# Shaping a nanobody against an Hpt domain protein

The starting design was a 116-residue nanobody (VHH) that could not be placed with any confidence on its target, an Hpt domain-containing protein from Alphaproteobacteria.

Target sequence: MSMQSAGEPSMGTASPGSSRPIDLVHLSRYTLGNRSLENELLGLFRNQADVYLARLDDAADDREWKNAAHSLKGSARGLGAWALADIAEEAERLAPGDARDDVKSRIRAAIASVNAFIDSFMEA

Starting nanobody: QLQLVESGGGLVQAGGSMRLSCAASGSIDLNFVGWHRQAPGKQRELVAAIIGGGTNADDSVKGRFTISRDNTKNTVYLQMNSLKVEDTAVYYCARLNVDNLEYDYWGQGTQVTVSS

The predicted pose of the binder on its target:
Amino acid sequence: MSMQSAGEPSMGTASPGSSRPIDLVHLSRYTLGNRSLENELLGLFRNQADVYLARLDDAADDREWKNAAHSLKGSARGLGAWALADIAEEAERLAPGDARDDVKSRIRAAIASVNAFIDSFMEA
Amino acid sequence: QLQLVESGGGLVQAGGSMRLSCAASGSIDLNFVGWHRQAPGKQRELVAAIIGGGTNADDSVKGRFTISRDNTKNTVYLQMNSLKVEDTAVYYCARLNVDNLEYDYWGQGTQVTVSS
Repeated sequence: MSMQSAGEPSMGTASPGSSRPIDLVHLSRYTLGNRSLENELLGLFRNQADVYLARLDDAADDREWKNAAHSLKGSARGLGAWALADIAEEAERLAPGDARDDVKSRIRAAIASVNAFIDSFMEA
Repeated sequence: QLQLVESGGGLVQAGGSMRLSCAASGSIDLNFVGWHRQAPGKQRELVAAIIGGGTNADDSVKGRFTISRDNTKNTVYLQMNSLKVEDTAVYYCARLNVDNLEYDYWGQGTQVTVSS
């Protein structure tokens, strides 16, 4: 029998922001489970989050909007932030118009959830 | 064009030292490069990385392997000391694409063989 002792505490109880916004198993594929490198990658995203939002806010045309959404989608997928990646993909497909304001609000909320998780994770 | 070329591998006795070089094209950001290795019958594993200006090495080689860079030569190095037979592998350098957090561009690899 392998040792199944103290695995990670259950994440199934009611936390604000609830299920993990980042798939840590996915993230470990790029770091081979090295915690210090995971912290560096999470920190990079944490430091870039406002840049992604600013690019969406400041997009001067459809091309800049789509490029910003595409970059956010890629970074979210790499991090294993699947929910955020889905919203970014939706944003990438939107034509110019008022729906883009709504999706920016949803992206901002999803990034806040991811950032709260990163902050908590890096404190552990 | 993105290019990564590893060199410096070869045969070395256990306990010895070796330095690998990874020459990069000017468009590759040396702040986001990792050295990986693949031993016979094993999956490829990250050994040491430069990420965002910080460096680290996997716990299994910490204290023995050091990653560094020389921006004037556009080259990343892996200094390997106190080599063990278990370090025998093909060593690859790869660029970490920070836009999607993947090692998405790889060199051809250089063989390191540590004999007892």

All structures and changes in binding described here were predicted, and none was measured. Residues are numbered sequentially along each chain, not by an antibody scheme. Each round altered the parent sequence, meaning the best design up to that point, and was judged against it.

## Round 1: D99Y/L101Y

Tyrosines replaced an aspartate and a leucine in CDR3, neither of which had reliable contacts. Predicted binding came out better than that of the parent sequence, and both changes were kept.

Y99 lay against target Q48, with a backbone hydrogen bond to S75, while Y101 covered target L41, G78 and L79. Added aromatic surface or removal of the charge may have helped the loop settle, but neither change could be credited alone.

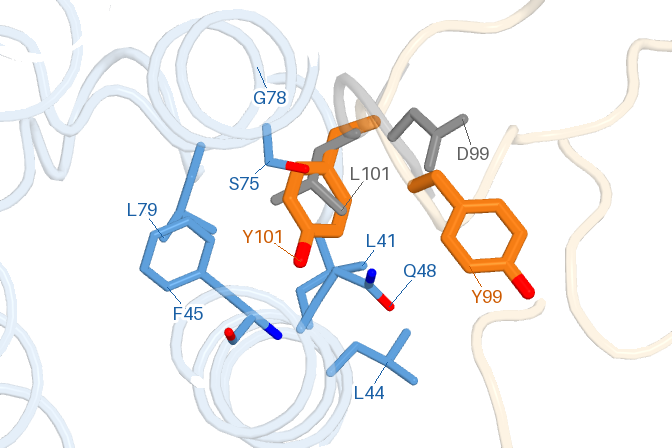
D99Y/L101Y near target L41, Q48, S75, G78 and L79, with old side chains in gray, new ones in orange and target residues in blue. Only one of the repeated predictions is pictured each time, with dashes for its possible hydrogen bonds; the text counts only contacts that most of the models share.

## Round 2: I51Y

In CDR2, I51 rested on target T31, L37 and L41. The prediction for tyrosine read as a probable loss in affinity, so isoleucine stayed.

The variant had no dependable placement. A long ring with a polar tip may have fitted poorly against these leucines.

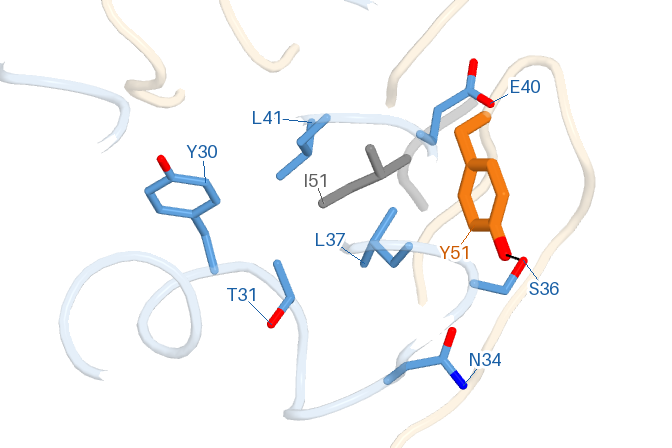
I51Y beside target T31, L37 and L41.

## Round 3: Y101W

Tryptophan replaced the CDR3 tyrosine lying over target L41, G78 and L79. The calculation placed Y101W far below the parent sequence, and it was dropped.

No trustworthy pose emerged, suggesting that the fused rings were too bulky for this helical surface.

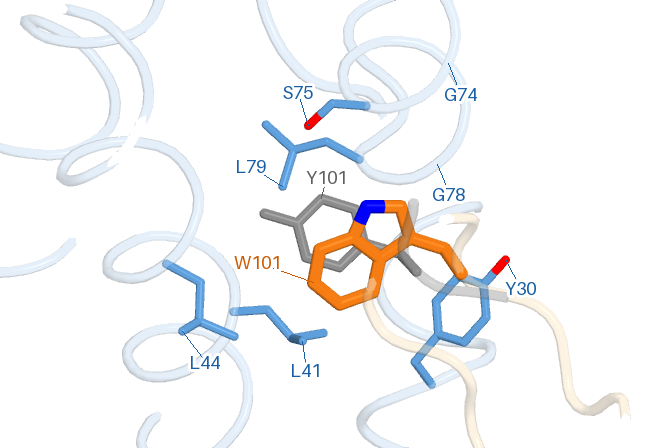
Y101W among target Y30, L41, G78 and L79.

## Round 4: Y99K

Y99, which touched target Q48 and had a backbone hydrogen bond to S75, became lysine. The variant was classed as preserving predicted affinity, and the parent sequence stood.

K99 only grazed target G74 and S75, and binder N56 lost its hydrogen bond to the backbone of target L32. The tie suggested that the ring at 99 contributed little at this stage.

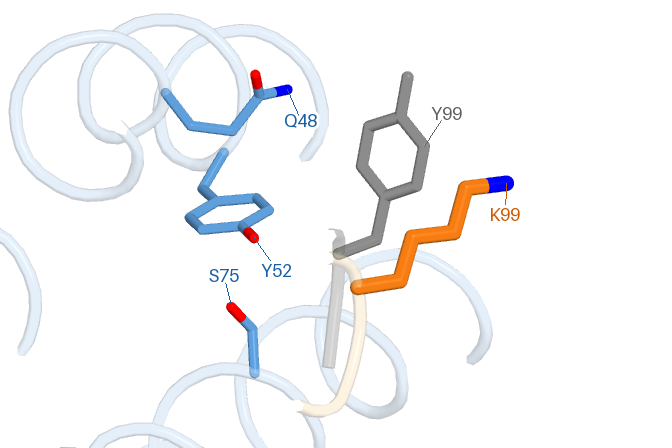
Y99K with target Q48, Y52 and S75.

## Round 5: G54S

G54 in CDR2 made only glancing contact with target S36 and L37. With serine there, modelled binding was better, and the change was carried forward.

S54 nestled against target S36 and E40 and hydrogen-bonded to E40. Binder I51 also reached E40, while binder N56 exchanged its bond to the target L32 backbone for one to N34. A small hydroxyl suits a carboxylate partner and plausibly steadied the loop.

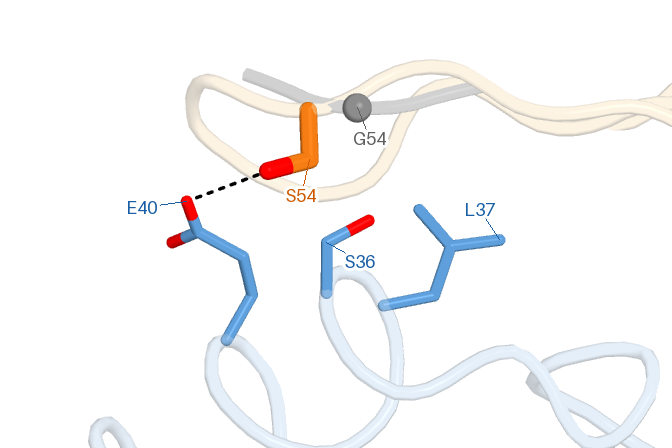
G54S next to target S36, L37 and E40.

## Round 6: V98L

V98 in CDR3 sat against target L44 and was lengthened to leucine. The computed verdict was a likely drop in affinity, so valine remained.

Despite its size, L98 scarcely met L44. The shorter, beta-branched valine presumably fitted this spot more closely.

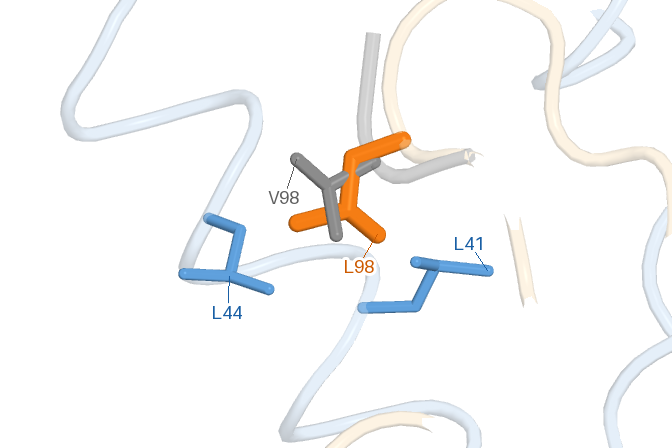
V98L facing target L41 and L44.

## Round 7: F32W/G52K

F32 in CDR1 leaned on target L44, and G52 in CDR2 just brushed target E40. Changing them to tryptophan and lysine put predicted binding below the parent sequence, and neither was kept.

K52 lay against E40, but W32 only skimmed target L41 and L44. Binder G53 lost its backbone hydrogen bond to E40, and binder S54 left target S36. Added bulk at either position may have disturbed CDR2.

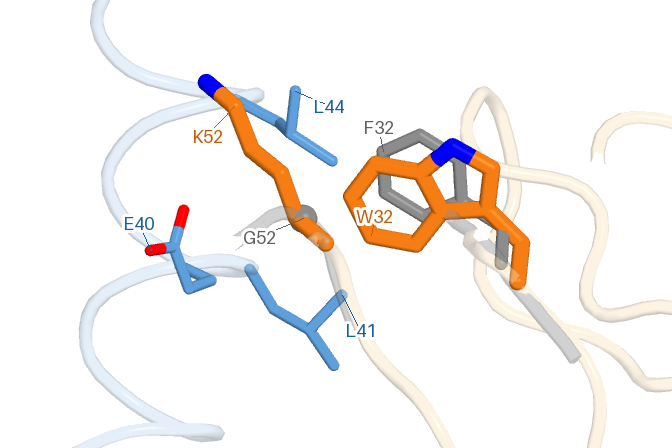
F32W/G52K with target E40, L41 and L44.

## Round 8: Y101P

The CDR3 tyrosine contacting target L41, G78 and L79 became proline. This variant was predicted to enhance affinity and became the parent sequence.

P101 fitted against target Y30, S75 and G78, with a backbone hydrogen bond to Y30. Nearby, binder L96 reached Y30, V98 reached target L41, and Y99 gained a backbone hydrogen bond to target Y52. Proline is compact and restricts the backbone, which probably let more of the loop sit close.

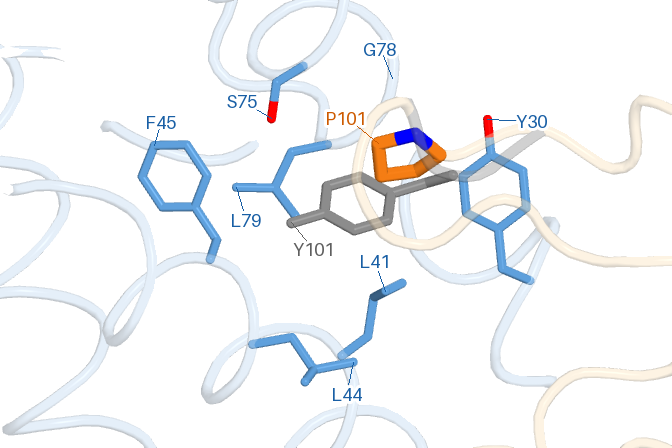
Y101P among target Y30, L41, S75, G78 and L79.

## Round 9: P101N

Asparagine replaced the proline seated on target Y30, S75 and G78. Relative to the parent sequence, predicted binding was far worse, and proline stayed.

N101 still touched Y30 and G78 and hydrogen-bonded to the G78 backbone, while binder Y99 bonded backbone to backbone with target S75. However, binder L96, Y99 and N100 lost their respective links to target Y30, Y52 and G74. New hydrogen bonds apparently could not make up for the loop shape that proline supported.

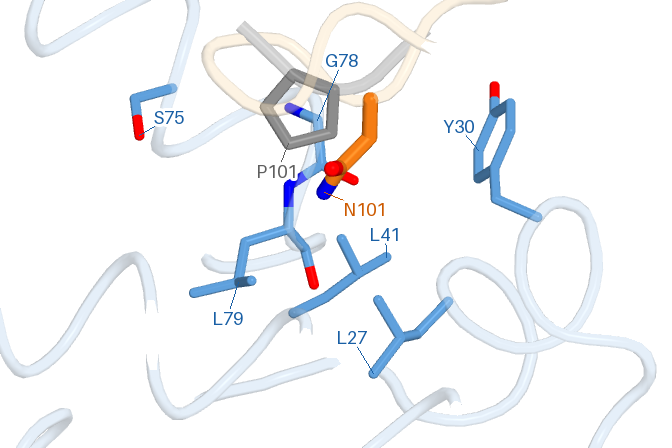
P101N near target Y30, S75 and G78.

## Round 10: Y103K

Y103 in CDR3, which lay against target Y30, became lysine. The prediction pointed to a large loss in affinity, and the change was discarded.

The nanobody could no longer be placed reliably. A flexible, charged chain was probably a poor substitute for a ring against the target tyrosine.

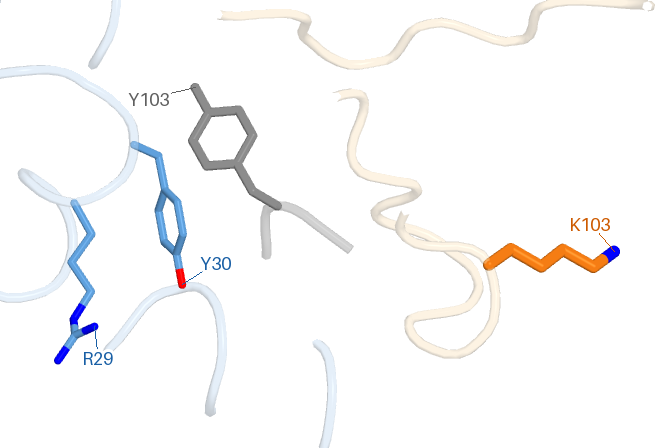
Y103K laid onto the earlier design's pose, beside target R29 and Y30.

## Round 11: F32I/Y103F

Binder F32 contacted target L44, and binder Y103 contacted target Y30. With isoleucine and phenylalanine in their places, the design ranked far below the parent sequence in modelled binding and was set aside.

Both new residues kept those partners, yet CDR2 loosened: I51 left target T31, and G53 and N56 lost hydrogen bonds to target E40 and N34. Contacts at the changed positions did not explain the result.

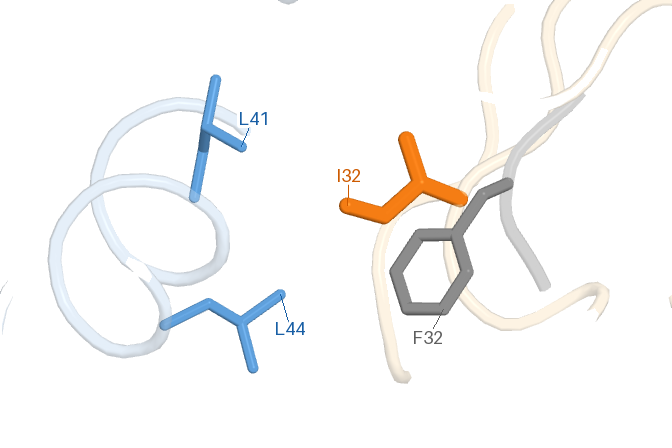
F32I with target L41 and L44.

## Round 12: N56A/Y99R

N56 in CDR2 hydrogen-bonded to target N34 and touched L37, while Y99 met target Q48 and had backbone bonds to Y52 and S75. The alanine and arginine variant was rated as sharply lowering predicted affinity and was not kept.

The nanobody took a different pose, with A56 on target E40 and R99 against target W82, forming a salt bridge with D86. Losing the asparagine's bond or adding the charge could have favored the move.

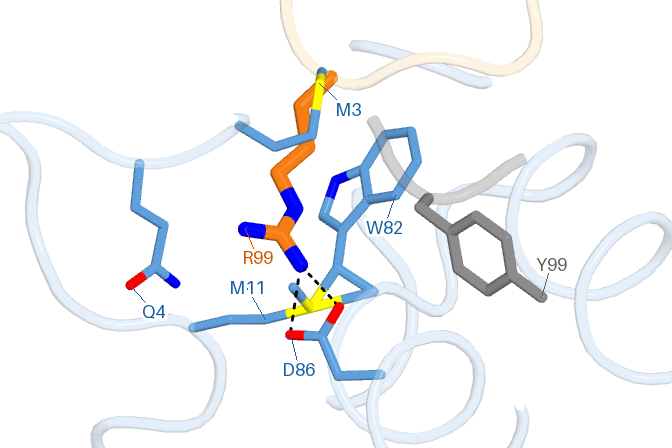
Y99R near target W82 and D86, with the old binder laid onto the new pose.

## Round 13: G52S/L96I

G52 lightly touched target E40, and L96 in CDR3 rested on target Y30. With serine and isoleucine substituted, computed binding came out far worse, leaving the parent sequence in place.

No convincing pose remained. Position 52 may need glycine's small size, or position 96 leucine's shape, but the paired change could not distinguish these.

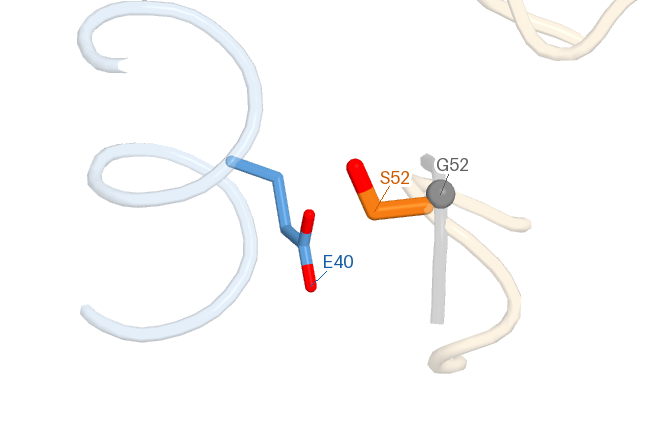
G52S laid onto the earlier design's pose, beside target E40.

## Round 14: F32Y/N56I

F32, on target L44, became tyrosine, and N56, on target N34 and L37, became isoleucine. The expected effect was a steep fall in affinity, and both changes were dropped.

In a different pose, Y32 met target R77 and G78 and hydrogen-bonded to the G74 backbone, while I56 lay on target L37, E40 and L41. Both variants lacking N56 had now moved, hinting that it helped set the orientation, although it was never changed alone.

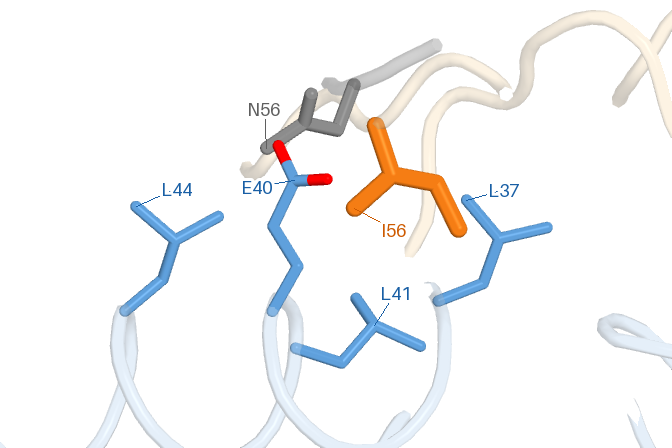
N56I near target L37, E40 and L41, with the old binder laid onto the new pose.

## Round 15: V98E/P101L

Glutamate replaced V98, which touched target L41 and L44, and leucine replaced P101, which touched target Y30, S75 and G78. The calculation put the pair far beneath the parent sequence, which was retained.

E98 kept only L44, and L101 met target G78 and L79. Binder I51, L96 and Y99 lost their respective links to target T31, Y30 and Y52. A charge beside leucines and the loss of proline's constraint were both plausible costs.

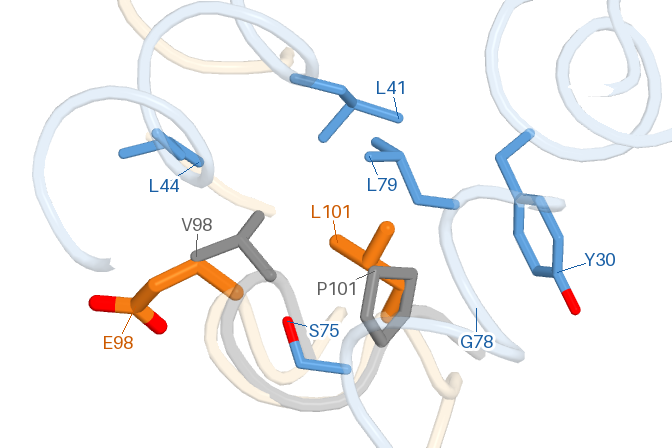
V98E/P101L among target Y30, L41, L44, G78 and L79.

## Round 16: L96N

L96, which rested against target Y30, became the similarly sized but polar asparagine. This was classed as greatly reducing predicted affinity, so leucine stayed.

N96 found no lasting partner, and the pose shifted. Binder F32 gained target L41, but I51 left target T31, N100 left target G74, and P101 lost its backbone bond to Y30. Nonpolar contact with that ring seemed to support the wider interface.

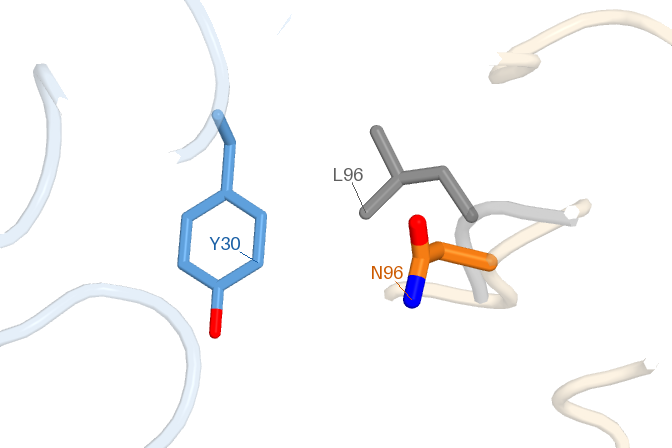
L96N beside target Y30.

## Round 17: G53H/Y103W

G53 in CDR2 had a backbone hydrogen bond to target E40, and Y103 lay on target Y30. With histidine and tryptophan there, predicted binding was better than for the parent sequence, and both were adopted.

H53 kept the backbone bond. W103 stayed on Y30 and added a hydrogen bond to the target R29 backbone, although binder I51 left target T31. Tryptophan's broad ring and NH donor offered a likely explanation, but its effect was not isolated.

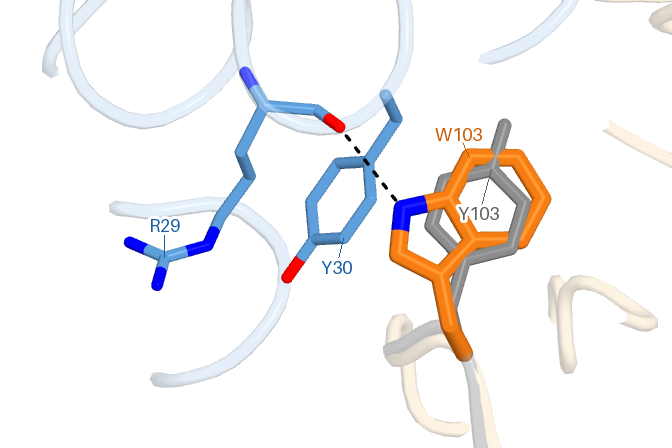
Y103W with target R29 and Y30.

## Round 18: H53T

H53, with its backbone bond to target E40, became threonine. The prediction read as probably no real difference, and histidine was retained.

T53 preserved that bond and added another to E40. The extra bond brought no clear benefit, perhaps because it merely replaced bonding to water.

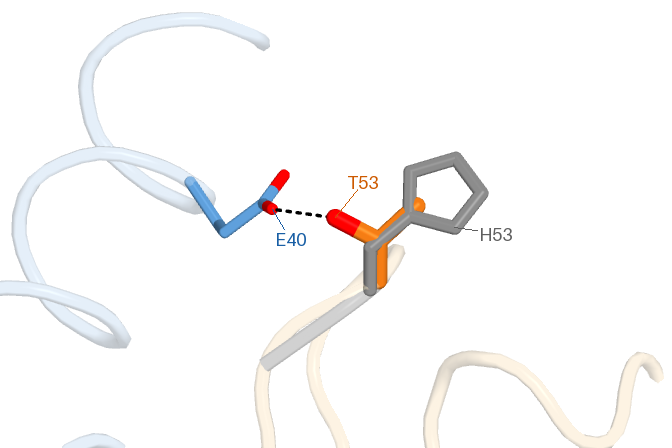
H53T beside target E40.

## The resulting design

The best design came from round 17 and carried G53H/G54S/D99Y/L101P/Y103W relative to the start. Its predicted binding was far better than the starting design's, and its interface was modelled with confidence.

Final nanobody: QLQLVESGGGLVQAGGSMRLSCAASGSIDLNFVGWHRQAPGKQRELVAAIIGHSTNADDSVKGRFTISRDNTKNTVYLQMNSLKVEDTAVYYCARLNVYNPEWDYWGQGTQVTVSS

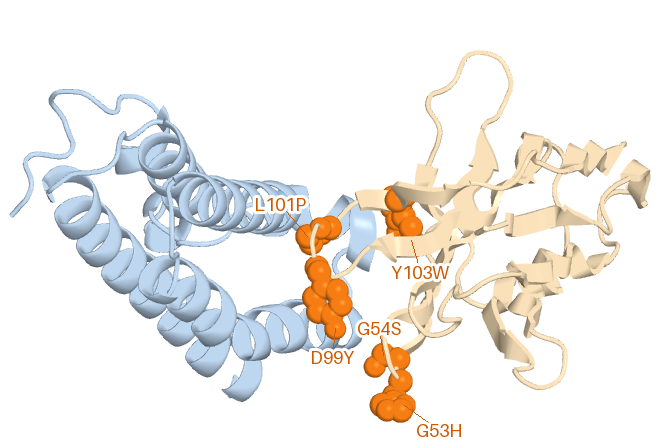
The whole final complex, with the target in pale blue, the binder in pale orange and side chains that differ from the start as orange spheres.

## What this target wants from a binder

The predictions favored surrounding target Y30 with nonpolar CDR3 side chains: leucine at 96, proline at 101 and an aromatic ring at 103, tryptophan in the best design. Proline also met target S75, G78 and L79, and the binder's framework L46 touched target Y30 and L32.

Along target L37, L41 and L44, they favored the hydrophobic binder residues I51, V98 and F32 at their existing sizes. At the polar edge, they favored a small hydroxyl at binder 54 for target E40, and the best designs kept G52 and the N56 amide that bonded to target N34. Binder positions 53 and 99, whose hydrogen bonds involved backbone, each tolerated a quite different side chain.

The changes to avoid, by these predictions, were extra bulk at 51, 98 or 101, asparagine at 96 or 101, and lysine at 103. Changes at 32, 52 and 56 also fared poorly, though they were tried only in pairs. A new hydrogen bond or salt bridge did not rescue predicted binding when the pose moved or the fit around target Y30 loosened.